The starting design is a 73-residue helical minibinder set against a spore germination GerAC-like C-terminal domain-containing protein from Paenibacillaceae. Every structure and binding outcome here comes from prediction, and none from experiment.

Target: MRKLPLPLMMLLLCWSLCGCWDQRELKNIRMVHTAGIDLLEDNKVRLSVSIPTVKTSFESQGTVITPKVSEVGRSVQEANMNLQKIVSQHMDLRETRILLVNRAFAEKNLYEGLDFFYREAQFPINVYIAVTEQPTQKVVQLDVEDRSLISEYLYDLLKSGEEEGLLPKESPYLIAPVMFAKGIDNVLPYLTPSTIRNRAKIEGLALFHSERMTGRLDELHTRTYVLLKNKKSYGTLTEPIGPNHSFMTFTYITSKHSLKLNTAAPIQADIYTTMHCELIDNPSGIRLEESIMKEMTRELEAILTKRAEETIHKLQEANCDALGIGRFLKAHHPKLWRTLEWSKAYPDIRIRAHMDVRIENHGLLN

Starting binder: MKVTKEDYLIAIGSLADFFAERDDELRNRVYEFQDKDSSEEEMREFLKEILEEIKERKDFKILYEYIKNIYLN

Here is the predicted structure of the unmutated complex.
């Protein structure tokens, strides 16, 4: 009777020999790639980290595993010290690509988390920061695929969101400068659980006034915020316009973006955006003559302008100068700026949006 | 990407805010510079001058990295 087949015995032997080499690599791995900060109901802080390492088990040699460890403290720094007690080598935050905070922490004091992180990570340049509706511990623990790192998944999700017009293209690295400058406030991606298991969804933006989250934009108003904020953006939009109010789909690129201030009281800011739209789907089946195209242009401008004004209203309600109106005023009118308390002035300034839409109809029947 | 004159004005305004509660002498130097009509090159040279003065100050490390990496790279 064969107790073990010869090929199985040879496989077992090969795995055993490779185990010695993996021990050496495991001892050198100490890099944190994803960090999460939770404010708990008892006002304690939980720090959660993922630390990629090479698995050395007999049957899965060479597989990357991600130890996911958490500790609690009375502050972010104390939680970090407690976490260090269970990691056999010094944790190194300098390679962290993703920093998450839960909603409760963001609503209390984002800057406590940022101060800690920048000191411990020695001012990382390439980090995404996001607010999560669910505990950051659960997001760090997501099993996104056997061979995918949670940091890679989250980084690609957020980067794709920027490229598709779902998120502003502002570098997440720039959040530190807002801690020191008045006249601009933070927005951060707001992540929720996806309907797809073990995934996260970009729901929109968390809005900040100084160190505190004070509001949110949903997906629709976030896309519109991107049009107001970015000097250049790309995207796709679908709107019920034209004959029969069919859902017309366009790709667009913005070509001009400007901000004009009138500093007379009340201060008024006018934001101008030019959009070049290419029609890619016309489900109406109706030929688009010049008069219809002009009417569709007016309809699209009206829809986008109204949505932009709703977005601006939500920003002012949150006292969130994410468009940087104050920063622009400070740069161009520093003497006036020194006479203002911007946190009190910003909610009451007038902000208007001017959407200039230009529709092109290439390759379709005129 | 090309750093414009407006970008330099924004950077100089950020210096003013940062120093406002941290260093009266540096704040006043920034205010004095802001009150001049300066060229783009004069603004770039001013930023370099401020960076050189603050590069060894631990309390200004984040400001140093911000200005260096964004406006003077």
């Amino acid at each position: 009777m064969r107790k073990l087949p010869l090929p199985l015995m040879m496989l077992l032997l090969c795995w055993s020999l490779c185990g010695c080499w993996d021990q050496r690599e495991l001892k050198n791995i100490r890099m944190v790639h994803t960090a999460g900060i939770d404010l708990l109901e008892d006002n304690k802080v939980r720090l959660s980290v993922s630390i990629p390492t090479v698995k050395t088990s007999f049957e899965s040699q060479g597989t990357v595993i991600t130890p996911k460890v958490s500790e609690v403290g009375r502050s972010v720094q104390e939680a970090n010290m407690n976490l260090q007690k269970i990691v056999s080598q010094h944790m190194d935050l300098r390679e962290t690509r993703i920093l998450l905070v839960n909603r409760a922490f963001a609503e209390k004091n984002l800057y406590e988390g940022l101060d800690f992180f920048y000191r411990e990570a020695q001012f990382p340049i390439n980090v995404y920061i996001a607010v999560t509706e669910q505990p950051t511990q659960k997001v760090v623990q997501l099993d996104v695929e056997d061979r995918s790192l949670i940091s890679e998944y989250l980084y690609d999700l957020l980067k794709s969101g920027e490229e598709e017009g779902l998120l502003p293209k502002e570098s997440p690295y720039l959040i530190a400068p807002v801690m020191f400058a008045k006249g601009i406030d933070n927005v951060l991606p707001y992540l929720t659980p996806s309907t797809i298991r073990n995934r996260a969804k970009i729901e929109g933006l968390a809005l900040f006034h100084s160190e505190r989250m004070t509001g949110r934009l949903d997906e629709l108003h976030t896309r519109t915020y991107v049009l107001l904020k970015n000097k250049k953006s790309y995207g796709t939009l679908t709107e019920p316009i034209g004959p029969n109010h069919s859902f017309m789909t366009f790709t667009y690129i913005t070509s001009k973006h400007s901000l004009k201030l009138n500093t007379a009281a009340p201060i008024q800011a006018d934001i101008y955006t030019t959009m070049h739209c290419e029609l890619i789907d016309n489900p109406s089946g109706i030929r688009l003559e010049e008069s219809i195209m002009k009417e569709m242009t007016r309809e699209l401008e009206a829809i986008l302008t109204k949505r932009a004004e709703e977005t601006i209203h939500k920003l002012q309600e949150a006292n969130c100068d994410a468009l940087g109106i104050g920063r622009f005023l400070k740069a161009h009118h520093p003497k006036l700026w020194r006479t203002l308390e911007w946190s009190k002035a910003y909610p009451d300034i007038r902000i208007r949006a001017h959407m200039d839409v230009r529709i092109e109809n290439h390759g379709l029947l005129n | 990407m090309k750093v414009t004159k407006e970008d330099y004005l924004i950077a100089i305004g950020s210096l003013a805010d940062f120093f406002a509660e941290r260093d009266d002498e540096l704040r006043n130097r920034v205010y004095e510079f802001q009150d001049k009509d300066s060229s783009e090159e004069e603004m770039r040279e001013f930023l370099k001058e401020i960076l050189e003065e603050i590069k060894e100050r631990k309390d200004f490390k984040i400001l140093y990295e911000y200005i260096k990496n964004i406006y003077l790279n």

Residues numbered above 100 are the target's, and the rest are the binder's. Helix 1 of the binder lies across F180, K182 and the stretch from R327 to A331. Helix 2 meets P334, K335 and R338, while helix 4 covers F123, Y173, L174, P177 and F180. Each step swaps residues in the incumbent, the best design so far.

## Step 1: Position 66

Y66, in helix 4, rests on the target's P177. What does the swap Y66H do?

Result: Predicted affinity is about the same, and the incumbent stays. Histidine also lies against P177, so a smaller ring seems adequate for this contact.

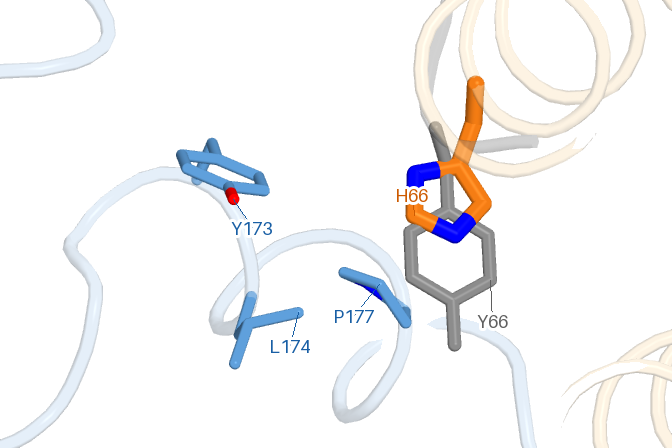
Y66H near Y173, L174 and P177, with the old side chain gray, the new one orange and target residues blue. The close-ups each come from a single predicted structure, whose polar contacts are dashed; the text follows the consensus of the predictions, so the two can differ.

## Step 2: Position 14

S14, in helix 1, only grazes A181 and K330. How does S14D fare?

Result: Predicted affinity is far higher, and D14 is carried forward. The aspartate sits against A181 and forms salt bridges with R327 and K330. Elsewhere, E21 pairs with K182 and L9 loosens from A331. The gain probably comes from placing a negative charge between two positive side chains.

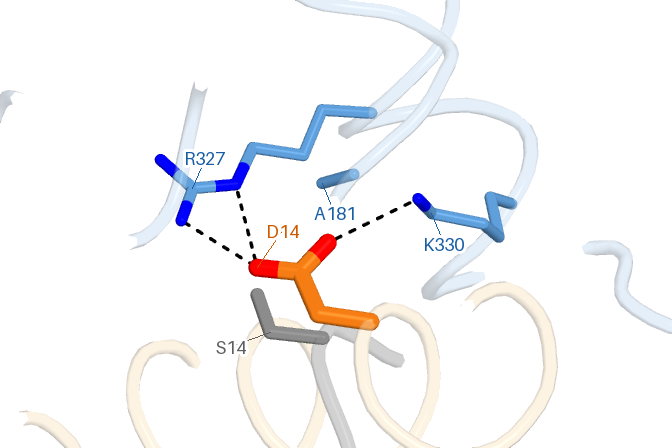
S14D with A181, R327 and K330.

## Step 3: Positions 10, 65 and 70

I10 contacts R327, while E65 and I70 in helix 4 contact F123 and Y173, respectively. What follows from I10F, E65D and I70F?

Result: The trio gives higher predicted affinity and joins the incumbent. F10 spans R327, F328 and A331, F70 covers Y173 and L174, and Y71 gains a hydrogen bond to R327. D65 hardly reaches F123. Broader nonpolar contact plausibly helps, though no swap can be credited alone.

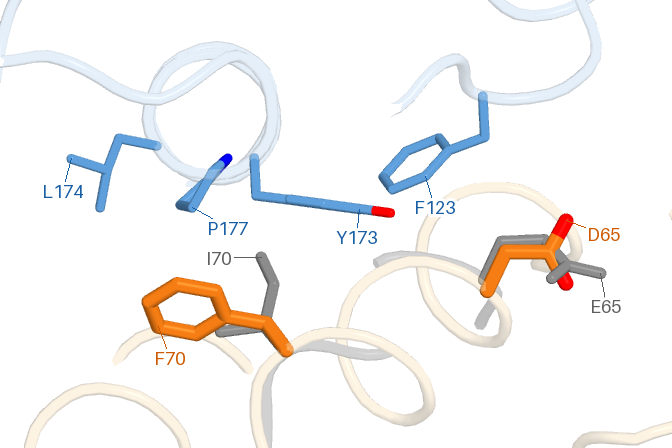
I70F and E65D with F123, Y173, L174 and P177.

## Step 4: Positions 13, 17, 31 and 66

G13 brushes K330. D17 pairs with K330 and hydrogen-bonds to W337 and the K182 backbone. Y31 leans on R338, and Y66 on P177. What happens with G13W, D17L, Y31Q and Y66V?

Result: Predicted affinity is far lower, with no reliable placement of the binder, so the swaps are dropped. Tryptophan may not fit where glycine sat, and leucine cannot make D17's polar bonds, but the cause remains uncertain.

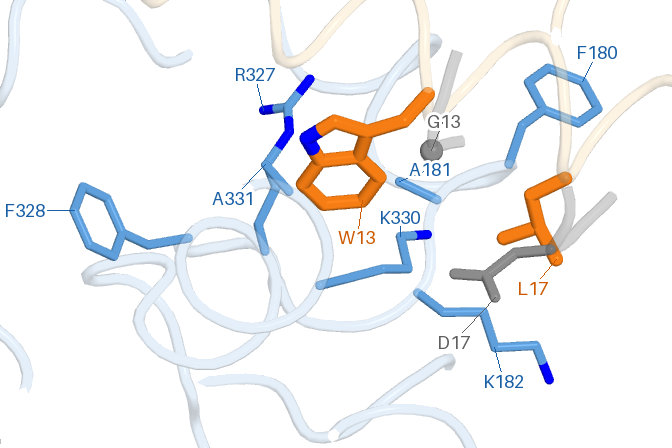
D17L and G13W near F180, K182, R327 and K330.

## Step 5: Positions 14, 34, 66 and 69

D14 bridges R327 and K330, and Q34 touches P334 and hydrogen-bonds to R338. Y66 meets P177, and N69 meets Y173. Where do D14E, Q34Y, Y66F and N69A lead?

Result: The incumbent stays, as predicted affinity is far lower. E14 pairs with R327 but not K330, Y34 loses the R338 bond, F66 shifts to A176, and A69 makes no lasting contact. The missing polar links may matter, despite a new E6 salt bridge to K231.

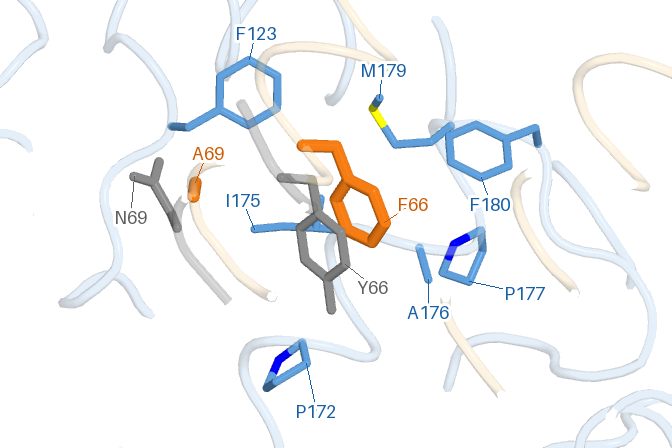
Y66F and N69A near F123, A176, P177 and F180.

## Step 6: Positions 6, 9, 70 and 71

E6 hydrogen-bonds to H332, and L9 skims A331 and H332. F70 covers Y173 and L174, and Y71 bonds to R327. What is the effect of E6T, L9F, F70N and Y71T?

Result: This set is discarded for its far lower predicted affinity. F9 settles against A331 and H332, but T6, N70 and T71 keep little or no contact. These short polar side chains probably cannot reach their predecessors' partners.

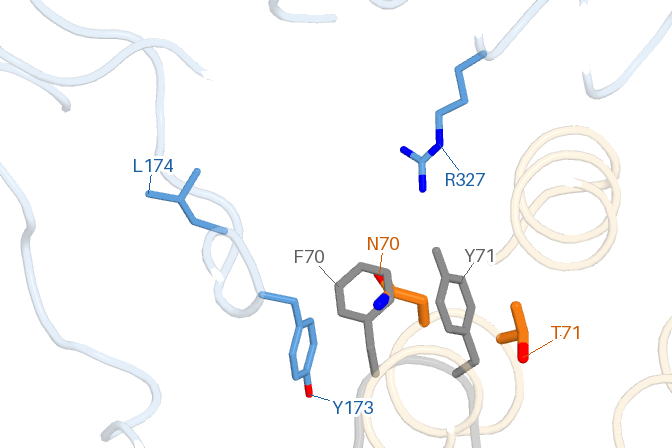
F70N and Y71T with Y173, L174 and R327.

## Step 7: Positions 6, 10, 31 and 70

E6 bonds to H332, F10 spans R327, F328 and A331, Y31 leans on R338, and F70 covers Y173 and L174. How do E6D, F10Y, Y31S and F70K compare?

Result: Predicted affinity is lower, so none is kept. D6 retains the hydrogen bond and Y10 the same neighbors, but S31 scarcely meets R338 and K70 leaves its patch. Lost packing at 31 and 70 is a likely explanation.

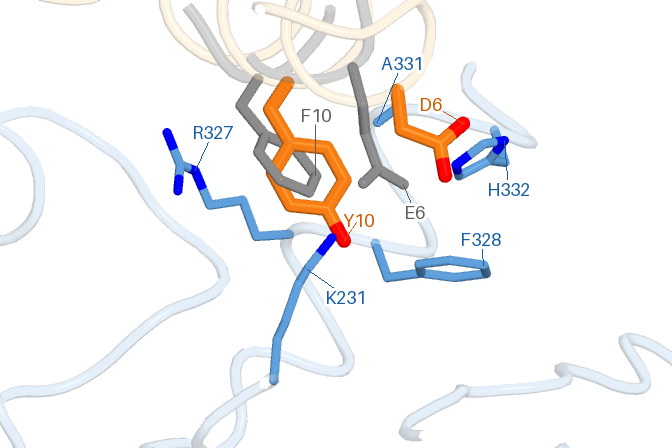
F10Y and E6D near R327, F328, A331 and H332.

## Step 8: Positions 9, 18, 63 and 70

L9 skims A331 and H332. F18 rests on F180, which L63 only brushes, and F70 covers Y173 and L174. What comes of L9V, F18Y, L63I and F70M?

Result: The incumbent holds against a variant with lower predicted affinity. V9 meets A331 and Y18 keeps F180, but I63 loses touch, M70 holds only Y173, and D14 slips off A181. Thinner coverage of the nonpolar surface may be responsible.

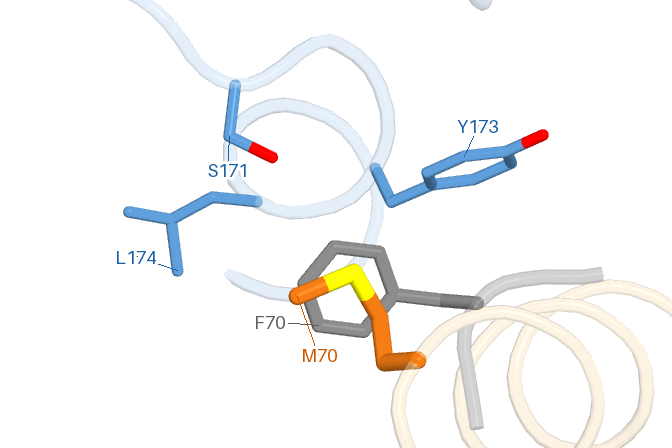
F70M with S171, Y173 and L174.

## Step 9: Position 63

L63 sits at the edge of F180. What does L63I do alone?

Result: Predicted affinity is essentially unchanged, and the swap is not adopted. I63 gains contact with F180, while I62 loses it and D14 leaves A181. Contacts appear to be traded rather than added.

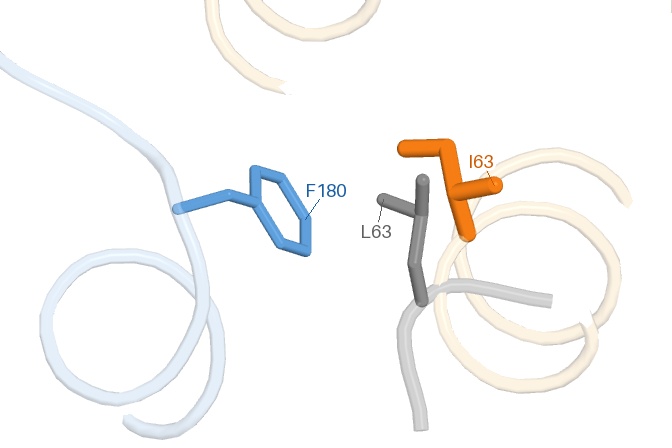
L63I beside F180.

## Step 10: Positions 6, 17 and 35

E6 bonds to H332, and D17 to K330, W337 and the K182 backbone. D35, in helix 2, touches K335 and pairs with R338. How does the target receive E6D, D17E and D35F?

Result: With predicted affinity lower, the swaps are set aside. E17 keeps W337 but moves its salt bridge to K182 and loses the backbone bond. F35 keeps only K335, and D6 hardly meets H332. The weakened polar network probably accounts for the drop.

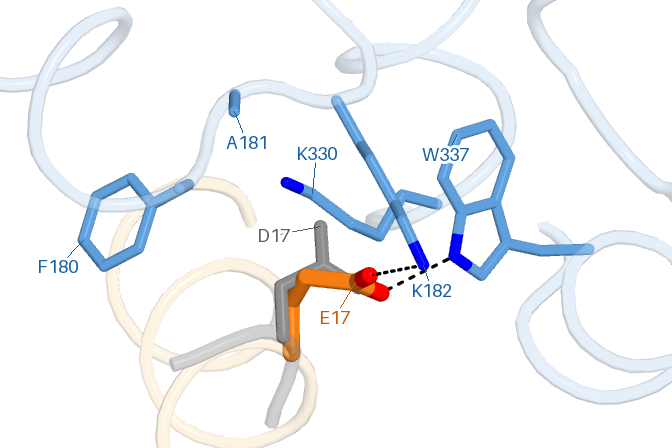
D17E near K182, K330 and W337.

## Step 11: Positions 9, 35 and 70

L9 skims A331 and H332, D35 engages K335 and R338, and F70 covers Y173 and L174. What about L9F, D35T and F70H?

Result: Predicted affinity comes out far lower, leaving the incumbent in place. F9 reaches H332, but T35 disengages and H70 holds only Y173. Losing both a salt bridge and nonpolar cover is a plausible cause.

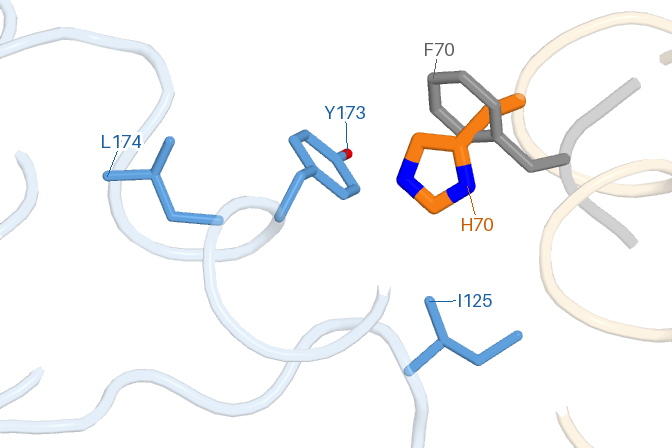
F70H with I125, Y173 and L174.

## Step 12: Positions 10, 66 and 69

F10 spans R327, F328 and A331, Y66 rests on P177, and N69 on Y173. What do F10Q, Y66L and N69R bring?

Result: They bring lower predicted affinity and are dropped. Q10 loses F328, L66 trades P177 for F123, A176 and F180, and R69 leaves Y173 to bond with the F123 backbone. The new contacts apparently fail to replace the old ones.

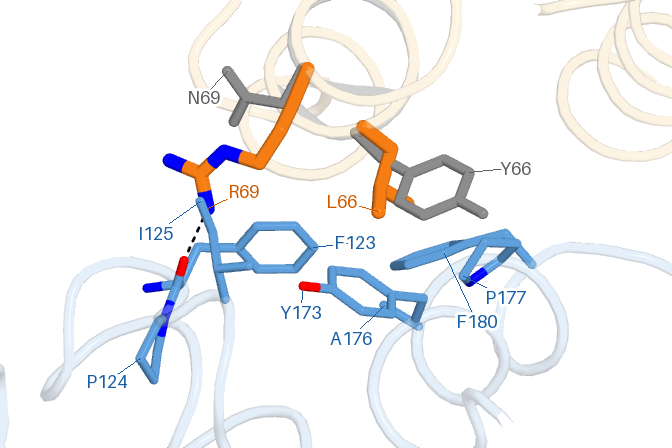
Y66L and N69R near F123, Y173, A176, P177 and F180.

## Step 13: Positions 13, 14, 17 and 66

G13 brushes K330, D14 pairs with R327 and K330, D17 also pairs with K330, and Y66 meets P177. What follows from G13E, D14G, D17Q and Y66W?

Result: No dependable binding position emerges and predicted affinity is far lower, so the incumbent remains. Removing both aspartates may undo the anchor at K330, although the larger residues at 13 and 66 could also interfere.

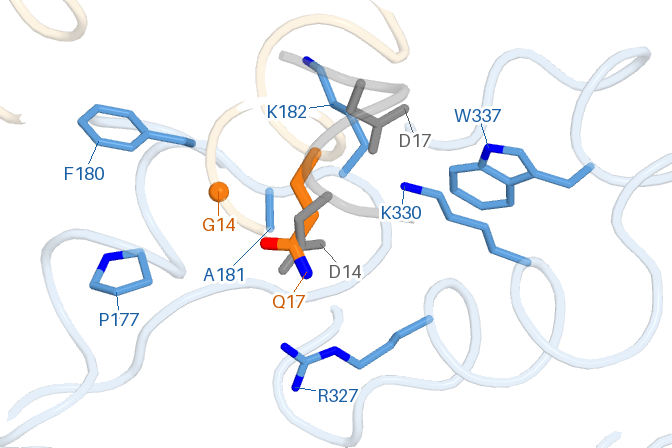
D17Q and D14G near K182, R327, K330 and W337.

## Step 14: Positions 35, 66 and 71

D35 pairs with R338, Y66 rests on P177, and Y71 bonds to R327. How do D35Y, Y66F and Y71I fare?

Result: Predicted affinity is lower, and the set is not kept. Y35 spreads over P334, K335 and R338, hydrogen-bonding to the last, while F66 contacts Y173, A176, P177 and F180. However, the R338 salt bridge and the bond from 71 to R327 vanish, perhaps outweighing the added packing.

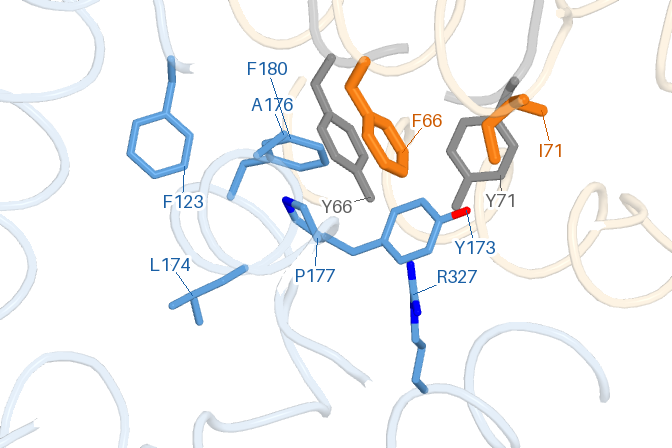
Y66F and Y71I near Y173, P177, F180 and R327.

## Step 15: Positions 9, 18, 63 and 70

L9 skims A331 and H332, F18 rests on F180, L63 brushes it, and F70 covers Y173 and L174. What happens with L9K, F18I, L63I and F70L?

Result: All four enter the incumbent, since predicted affinity is higher. K9 lies against A331, I18 reaches both F180 and A181, I63 stays marginal, and L70 keeps both partners. D14 shifts from A181 toward P177 and R327, while D17 gains A181. Helix 1 may seat more closely. L63I alone made little difference, and the other swaps cannot be separated.

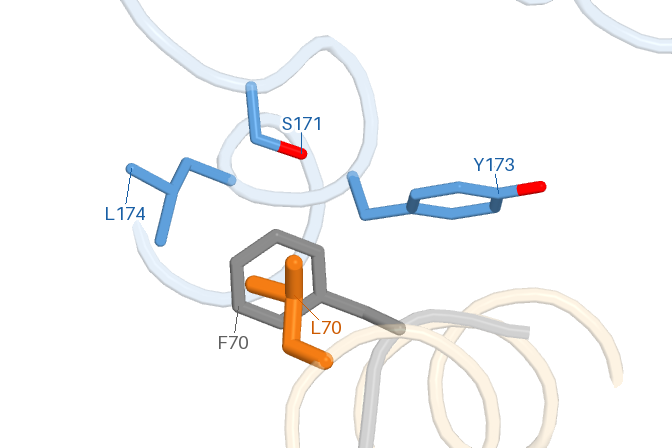
F70L with S171, Y173 and L174.

## Step 16: Positions 14, 22 and 31

D14 touches P177 and R327 and pairs with R327 and K330. R22 rests on F180 and bonds to its backbone, and Y31 contacts R338. Where do D14E, R22Q and Y31E lead?

Result: Predicted affinity is far lower, so these are rejected. E14 keeps both salt bridges but loses its packing, Q22 lets go of F180, and D17 loses W337. E31 gains a salt bridge to R338, which suggests that charge pairing cannot compensate for a looser helix 1.

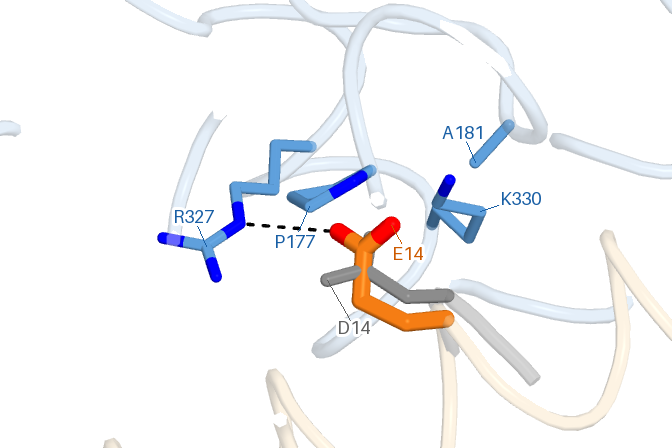
D14E with P177, A181, R327 and K330.

## What this target wants

The best design comes from step 15. It carries L9K, I10F, S14D, F18I, L63I, E65D and I70L, and its predicted affinity is far higher than the start's, with a confidently modelled interface.

Final binder: MKVTKEDYKFAIGDLADIFAERDDELRNRVYEFQDKDSSEEEMREFLKEILEEIKERKDFKIIYDYIKNLYLN

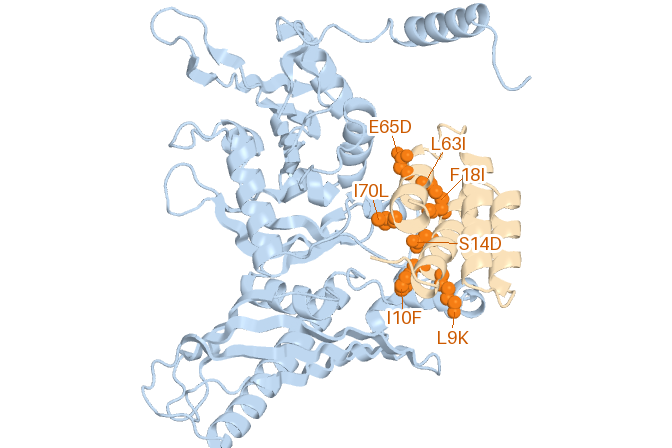
The final complex, with the target pale blue, the binder pale orange and side chains that differ from the start as orange spheres.

The predictions favor short acidic side chains on helix 1: D14 between R327 and K330, and D17 linking K330, W337 and the K182 backbone. Position 14 has the clearest evidence, from a lone swap. Around this pair, they favor an aromatic residue at 10 over F328, and nonpolar residues at 18 against F180 and A181 and at 70 across Y173 and L174. I62 and a ring at 66 cover more of that nonpolar surface. At the rim, they favor keeping E6 on H332, R22 on F180, Y71 on R327, and Y31, Q34 and D35 around R338.

Predicted affinity is lower in every variant that enlarges G13, lengthens or neutralizes either helix 1 aspartate, removes the charge at 35, or puts a polar side chain at 70. Those changes are best avoided, though each was seen only alongside other swaps.